User: How does this 81-residue minibinder sit on its target, the ribonuclease VapC from Verrucomicrobiota?

Target: MIYLPDTNAFSVYLAGRSPALAKRMTEAVAAGEVRLSFMVLAELQFGAEKARRELGHTRFVKKVESLRDLLDVESLGEAVAPVYARVRCQLEGAGIKIGDRDTLIAAHALALGAVLVTRNVREFSRVEGLVVENWQTD

Starting binder: MEEIVELILKILFFIADEENEREEARLELRKAGFDIDELKKIVKKYLVRFFKDLNIEFSDETYDKFAKAIIKKVIKKLKKQ

Predicted starting complex, target first:
């Protein structure tokens, strides 16, 4: 099974704020089952760069670099585009709004056949065909 | 040689962020050199120590898999160089 954690899941993992998430994520990483979406990496790098500029330390920059070295990074390849269009049309036709970045991460997970790991289960469960798990159970 | 050691340390100490243990680990990894089995044993030892300090339990098989995954990633990155 392939897992695609969202930005929040990785941020919590890097901060060490959830033992349940740390345990589950580490087991999945050890099994080679975790992928890092390029757009999630970009968001993590943005957060780390912001911390460097505002707080004057590079600790989060280094953590994001280590995460990138540990995991397989998944680009958004051409196959994601038609999936994004389908998901967006489905949500708009149902009058559902989950945000453009969330729509794209959902489409990325669908295109990879991956389980989306997020605490926003209610929001993402409305995406047809998407399997969602919340690993922050503590 | 130093590239292997520093890349292992970068990945390994992402988990625990223990700087005083980083220097201890560096010396052990240098002593192992290019012995992949010995590098894996050292990585596993530090993984067990780090998660024990966090009160998180894993099976021995999970620690073996994680240590192997780390070493495999390090080797792959060095081949790209």
């Amino acid at each position: 099974m392939i897992y695609l954690p969202d930005t929040n899941a990785f941020s919590v993992y890097l901060a060490g704020r959830s033992p349940a998430l740390a345990k589950r994520m580490t087991e999945a990483v050890a099994a080679g089952e975790v992928r890092l979406s390029f757009m999630v990496l970009a968001e993590l790098q943005f957060g780390a760069e912001k911390a460097r500029r505002e707080l004057g330390h590079t600790r989060f920059v280094k953590k994001v670099e280590s995460l990138r070295d540990l995991l397989d990074v998944e680009s958004l390849g051409e196959a994601v585009a038609p999936v994004y269009a389908r998901v967006r049309c489905q949500l708009e036709g149902a009058g559902i709004k989950i945000g453009d970045r969330d729509t794209l991460i959902a489409a990325h997970a669908l295109a990879l056949g991956a389980v989306l790991v997020t605490r926003n289960v209610r929001e993402f469960s409305r995406v047809e065909g998407l399997v969602v798990e919340n690993w922050q159970t503590d | 040689m130093e590239e292997i050691v520093e890349l292992i340390l970068k990945i390994l100490f992402f988990i625990a962020d223990e700087e005083n243990e980083r220097e201890e680990a560096r010396l052990e990894l240098r002593k192992a050199g290019f012995d992949i089995d010995e590098l894996k044993k050292i990585v596993k030892k530090y993984l067990v120590r780090f998660f024990k300090d966090l009160n998180i339990e894993f099976s021995d098989e999970t620690y073996d898999k994680f240590a192997k995954a780390i070493i495999k990633k390090v080797i792959k990155k060095l081949k790209k160089q």

Model: All structures and binding changes here come from computation, not measurement. On the binder's first helix, Leu7, Lys10, Ile11 and Phe14 lie against the target helix carrying Ser66, Asp69 and Leu70. Binder Phe51, in helix 3, and the following loop cover target Lys23, Thr26 and Glu27. In binder helix 4, Phe66 sits on a mostly nonpolar patch, while Lys73 and Lys77 form salt bridges with target Asp72 and Asp69, respectively.

User: The first round is I11K, in helix 1, where isoleucine touches target Asp69 and Leu70. In which direction does it push binding?

Model: Downward, by prediction, so the starting design remains the current lead. No reliable pose emerges. Lysine might seem a good partner for Asp69, but the spot beside Leu70 probably needs a nonpolar side chain.

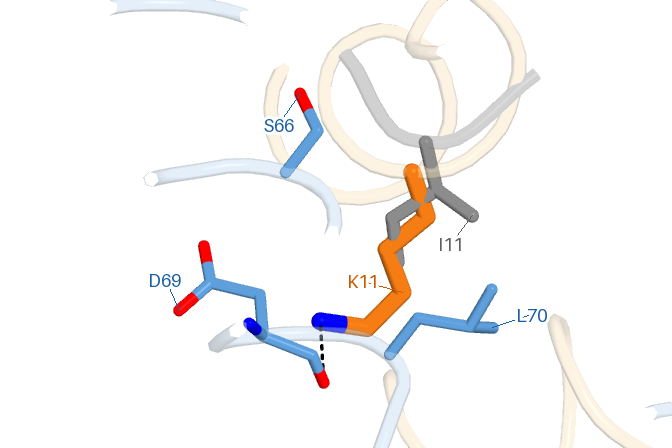
I11K is shown with the old side chain in gray, the new one in orange, and target Ser66, Asp69 and Leu70 in blue. These views use one predicted model apiece and draw its polar contacts as dashes; only those that persist from model to model count as bonds in the text.

User: Binder Ile56, in the loop, rests against target Lys23. How does I56E compare with the current lead?

Model: It probably underperforms, and it is dropped. Its placement is too uncertain to give contacts. Isoleucine may be using the hydrocarbon stem of Lys23, which glutamate would cover poorly despite its complementary charge.

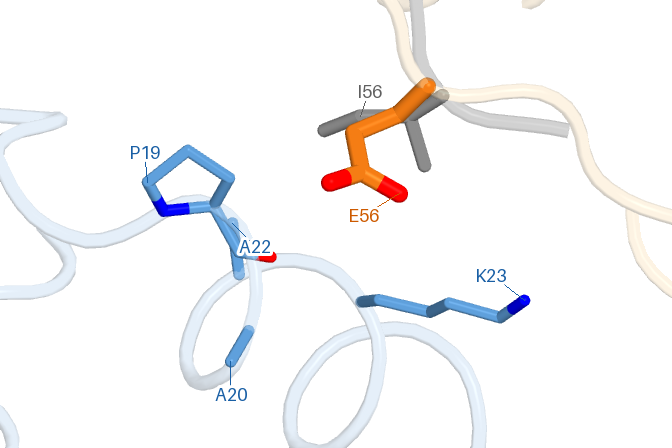
I56E is shown with target Pro19, Ala20, Ala22 and Lys23.

User: I'm tempted to skip F51D, which replaces the helix 3 ring lying on target Thr26. Would I miss a better binder?

Model: No, skip it; predicted binding falls sharply, with no dependable pose. A short, charged aspartate likely cannot replace the ring's nonpolar surface.

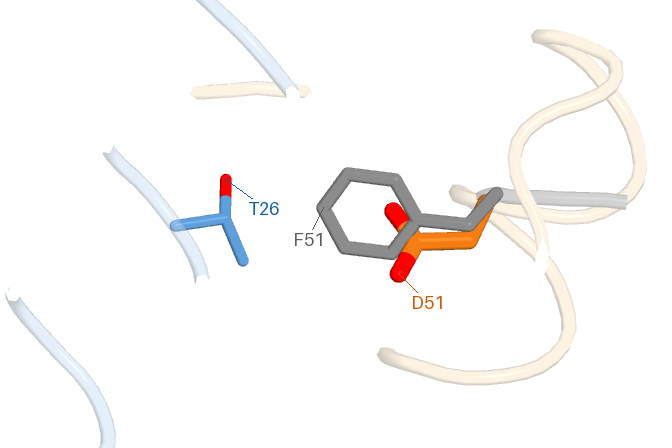
F51D is shown with target Thr26.

User: The binder's loop residue Phe58 contacts target Lys23, Thr26 and Glu27. After F58L, does it bind more or less avidly?

Model: More avidly, the prediction suggests, so F58L is carried forward. Leucine keeps Lys23 and Glu27 but gives up Thr26, while binder Ile56 now reaches target Pro19. A smaller hydrophobic side chain may let the loop settle more closely.

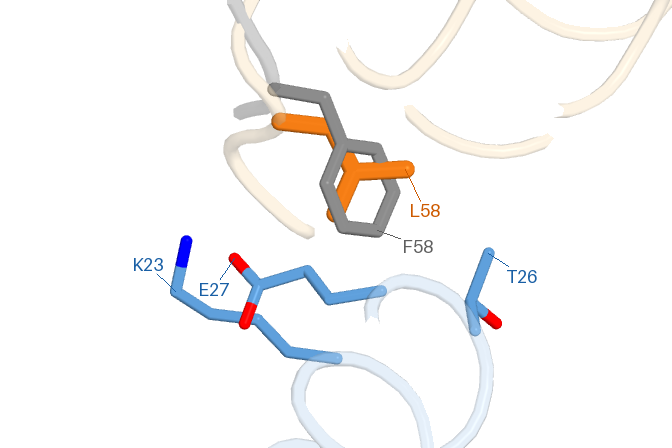
F58L is shown with target Lys23, Thr26 and Glu27.

User: With Leu58 in the binder, does F51D, again removing the ring from target Thr26, improve complementarity?

Model: No, modelled binding is again far worse, without a trustworthy pose, and Phe51 stays. The altered loop apparently does not make aspartate acceptable here.

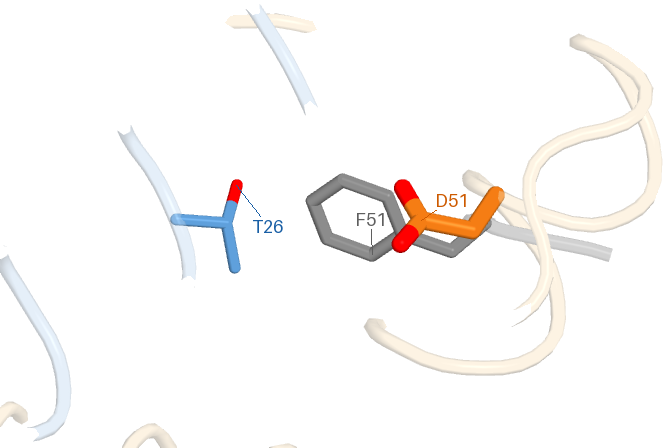
F51D is shown beside target Thr26.

User: Binder Phe66, in helix 4, meets target Thr26, Val29, Ala30 and Leu70. Is F66Y expected to keep, gain or lose binding?

Model: It is expected to lose binding and is set aside. Tyrosine touches the same residues, so the contacts don't explain the loss. Its hydroxyl may be costly to bury in this mostly nonpolar patch.

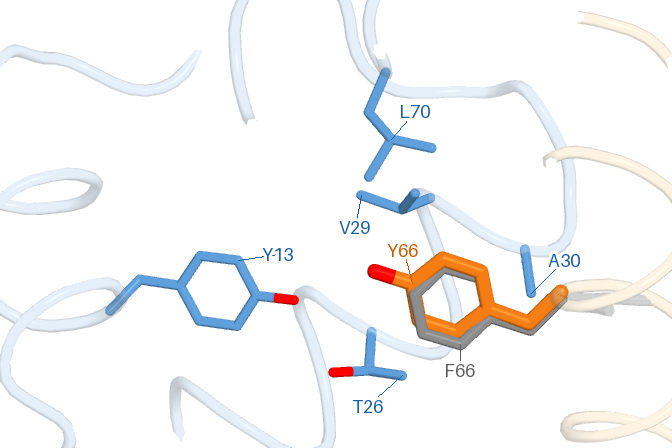
F66Y is shown with target Tyr13, Thr26, Val29, Ala30 and Leu70.

User: F51Q swaps the binder's ring on target Thr26 for a neutral amide. Which way does binding move?

Model: Downward in the prediction, so the current lead stands. Glutamine only grazes Thr26, and new contacts from binder Phe14 to target Lys63 and binder Leu58 to Thr26 don't compensate. Both polar replacements suffer, suggesting that this position needs hydrophobic bulk.

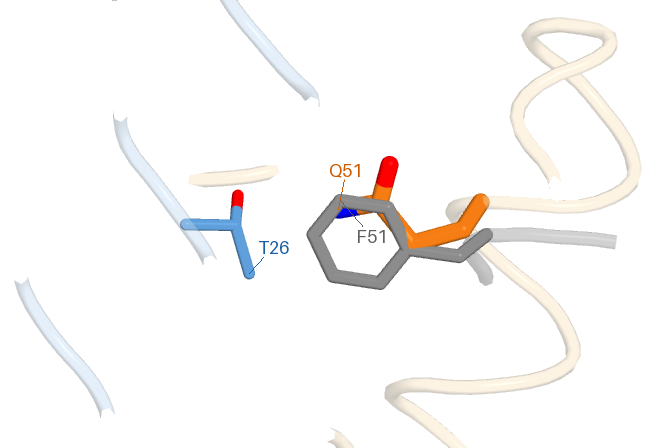
F51Q is shown with target Thr26.

User: Binder Phe13, in helix 1, has no steady contact with the target. Evaluate F13Y against the current lead.

Model: It is predicted to outperform the current lead and replaces it. The tyrosine lies against target Lys62 and Lys63. Binder Ile11 and Phe14 gain backbone hydrogen bonds to target Ser66, and binder Asp17 gains a salt bridge to Lys63, though binder Lys10 leaves target Glu65. A ring with a polar tip plausibly suits lysines, with their nonpolar stems and charged ends.

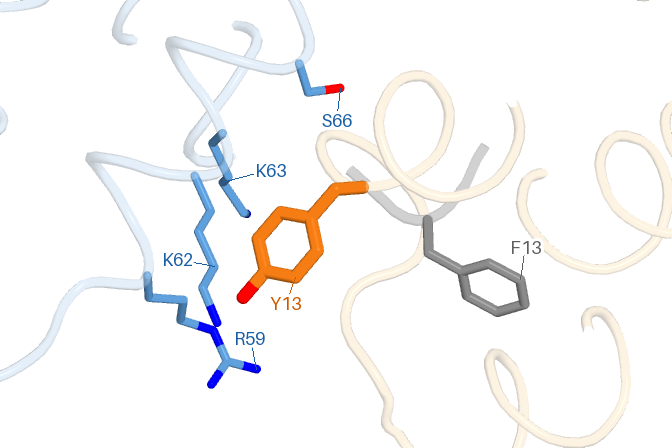
F13Y is shown with target Arg59, Lys62, Lys63 and Ser66.

User: Binder Ile15, in the same helix, also lacks a steady target contact. Would dropping I15Y mean missing a better binder?

Model: No, computed binding is about the same, and it is left out. The new ring hydrogen-bonds to the target's Tyr13. However, binder Lys10 loses its backbone hydrogen bond to target Ser66, and binder Phe14 its packing against target Ser66 and Leu70, so gain and losses may cancel.

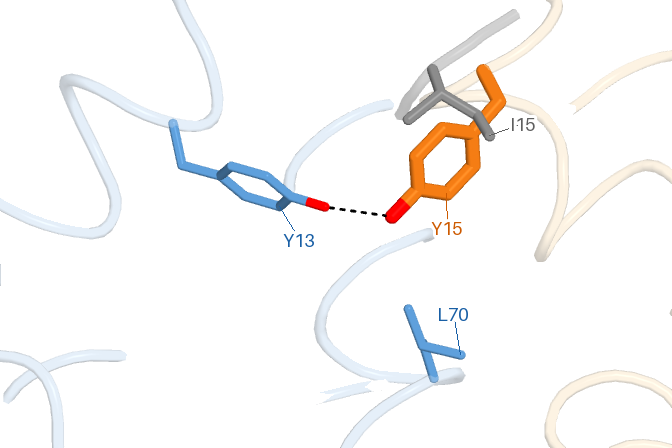
I15Y is shown with target Tyr13 and Leu70.

User: Binder Lys73, in helix 4, pairs with target Asp72. Is binding tighter or weaker after K73V?

Model: Weaker, as modelled, so lysine stays. Valine touches target Leu70, but that small nonpolar contact probably cannot repay the lost salt bridge.

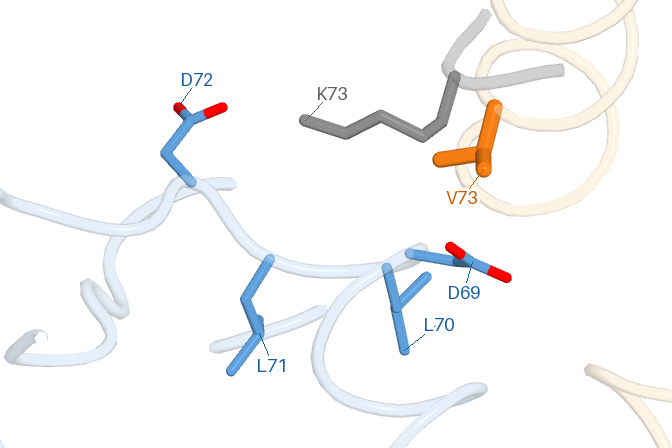
K73V is shown with target Asp69, Leu70, Leu71 and Asp72.

User: Does I56V, trimming the binder's loop residue on target Lys23, improve the fit?

Model: Yes, predicted binding improves, and the mutation is kept. Valine contacts target Pro19, Ala22 and Lys23, and binder Leu58 touches target Thr26. Taken with the glutamate result, this suggests a snug site that prefers a compact nonpolar group.

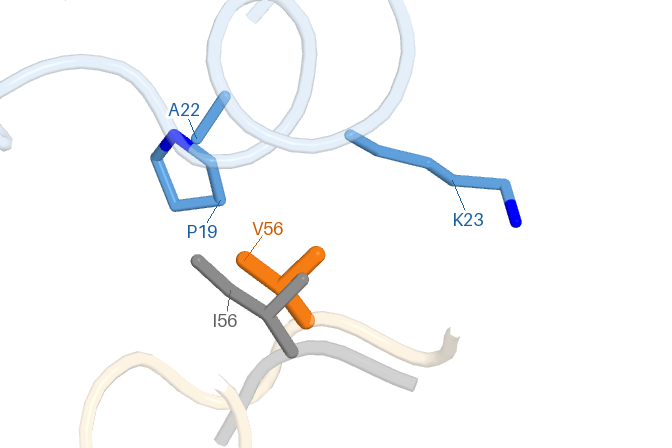
I56V is shown with target Pro19, Ala22 and Lys23.

User: Binder Tyr13 now lies along target Arg59, Lys62 and Lys63. Should Y13T keep, gain or lose binding?

Model: It is expected to lose binding, so tyrosine remains. Threonine reaches only Lys62. Since tyrosine also beats phenylalanine, the ring's reach and its hydroxyl probably both matter.

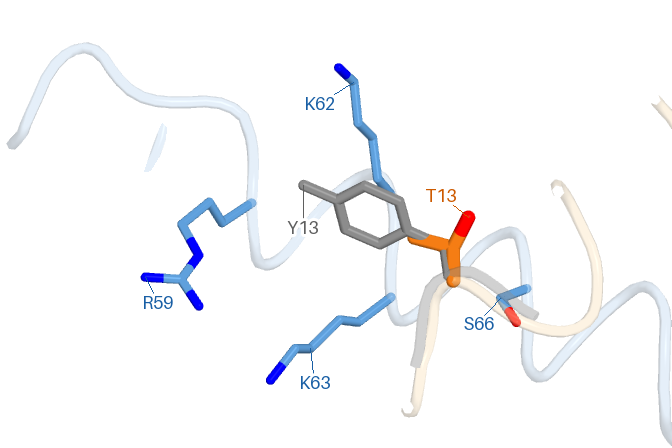
Y13T is shown with target Arg59, Lys62, Lys63 and Ser66.

User: Binder Lys65, in helix 4, leans on target Ala30. Where does K65A push binding?

Model: Nowhere; predicted binding stays put, as does the current lead. Alanine still touches Ala30, so lysine's length and charge seem to add little.

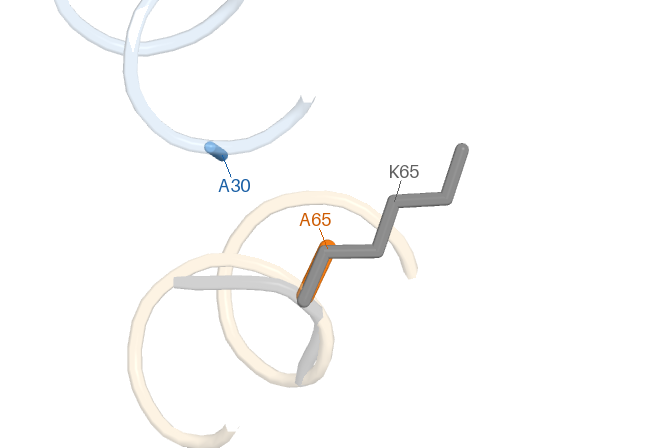
K65A is shown with target Ala30.

User: Binder Leu54, in helix 3, just brushes target Gly16 and Pro19. How does L54I compare?

Model: It probably matches the current lead and is not adopted. Isoleucine skims target Pro19 and Ala22, while binder Leu58 loses target Glu27. Trading one glancing contact for another likely changes little.

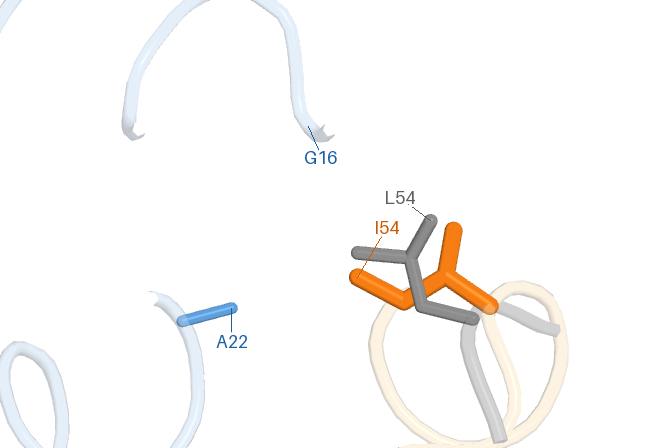
L54I is shown with target Gly16 and Ala22.

User: This round pairs A25M in binder helix 2 with A69R in helix 4, where neither alanine has a steady target contact. Would I miss anything by dropping the pair?

Model: Yes, it is predicted to bind better, and both mutations join the current lead. Binder Arg69 rests against target Val29, hydrogen-bonds to its backbone and forms a salt bridge with target Asp72. Binder Met25 finds no lasting target contact. Arginine looks the likelier contributor, but neither mutation is tested alone.

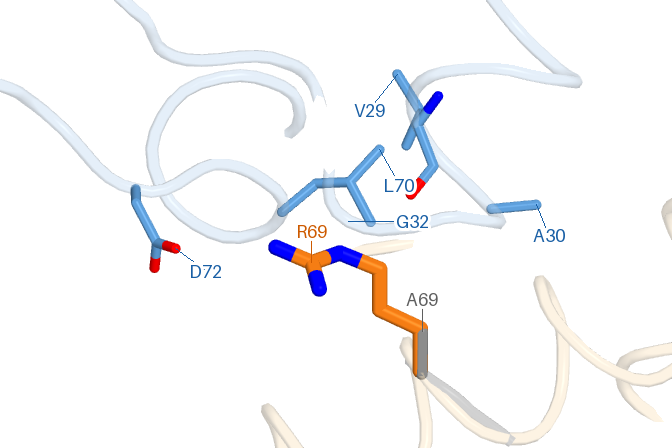
A69R is shown with target Val29, Ala30, Gly32, Leu70 and Asp72.

User: Binder Phe14 touches target Tyr13, Ser66 and Leu70, and binder Phe66 covers target Thr26, Val29, Ala30 and Leu70. With F14I and F66L together, is binding more or less avid?

Model: Apparently neither; computed binding looks unchanged, and both phenylalanines stay. Binder Ile14 keeps the backbone hydrogen bond to Ser66 and meets target Leu14, Ser66 and Leu67, while binder Leu66 retains only Ala30. One mutation may offset the other, or both may be neutral.

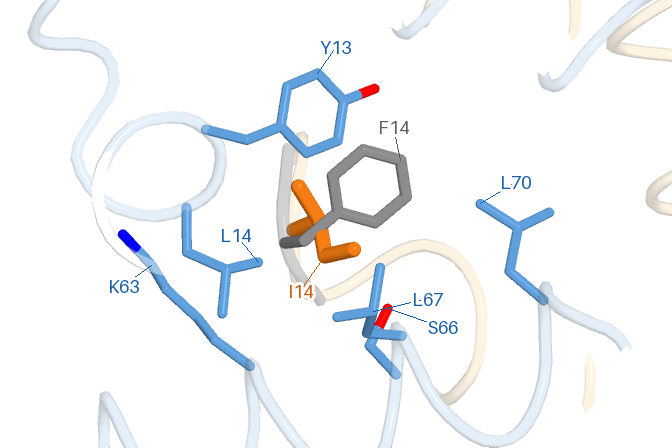
F14I is shown with target Tyr13, Leu14, Lys63, Ser66, Leu67 and Leu70.

User: The binder's loop residue Glu57 makes a backbone hydrogen bond to target Lys23. Does E57D improve complementarity?

Model: No, predicted binding is unchanged, and glutamate stays. Aspartate makes the same bond, which presumably depends little on side-chain length.

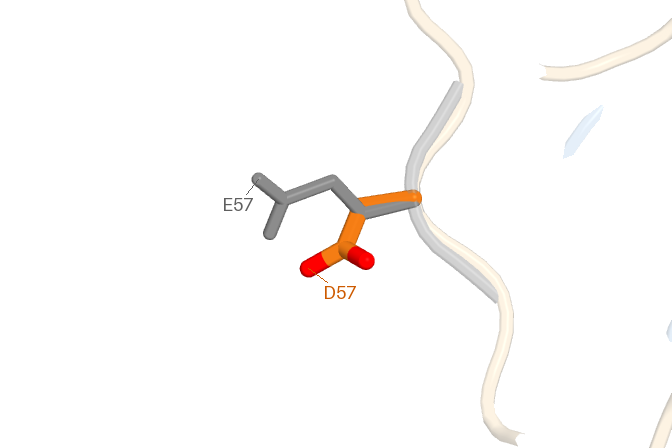
E57D is shown with no target residue close enough to be drawn.

User: Which design comes out best overall?

Model: The one carrying F13Y, A25M, I56V, F58L and A69R. It is predicted to bind far better than the start, with a confidently modelled interface.

Final binder: MEEIVELILKILYFIADEENEREEMRLELRKAGFDIDELKKIVKKYLVRFFKDLNVELSDETYDKFAKRIIKKVIKKLKKQ

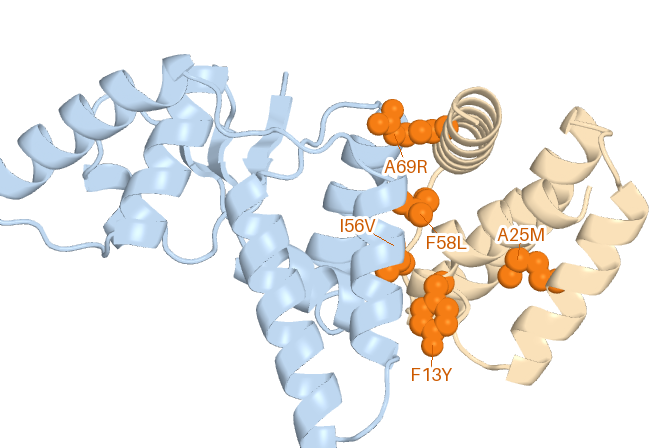
The whole final complex is shown with the target in pale blue, the binder in pale orange, and side chains that differ from the start as orange spheres.

User: What does this target want from a binder?

Model: The predictions favor nonpolar side chains along the target helix from Pro19 to Ala30: phenylalanine at binder positions 51 and 66, and the more compact valine and leucine at loop positions 56 and 58. In binder helix 1, they favor hydrophobic residues at 11 and 14, near target Leu70, and tyrosine at 13, against target Arg59, Lys62 and Lys63.

Opposite charges border these contacts in the model. Binder Asp17 pairs with target Arg59 and Lys63, binder Lys10 and Lys77 with target Asp69, and binder Arg69 and Lys73 with target Asp72.

On the binder, the predictions argue against lysine at 11, glutamate at 56, a hydroxyl on the ring at 66, losing the ring at 13 or the positive charge at 73, and polar residues at 51, above all aspartate.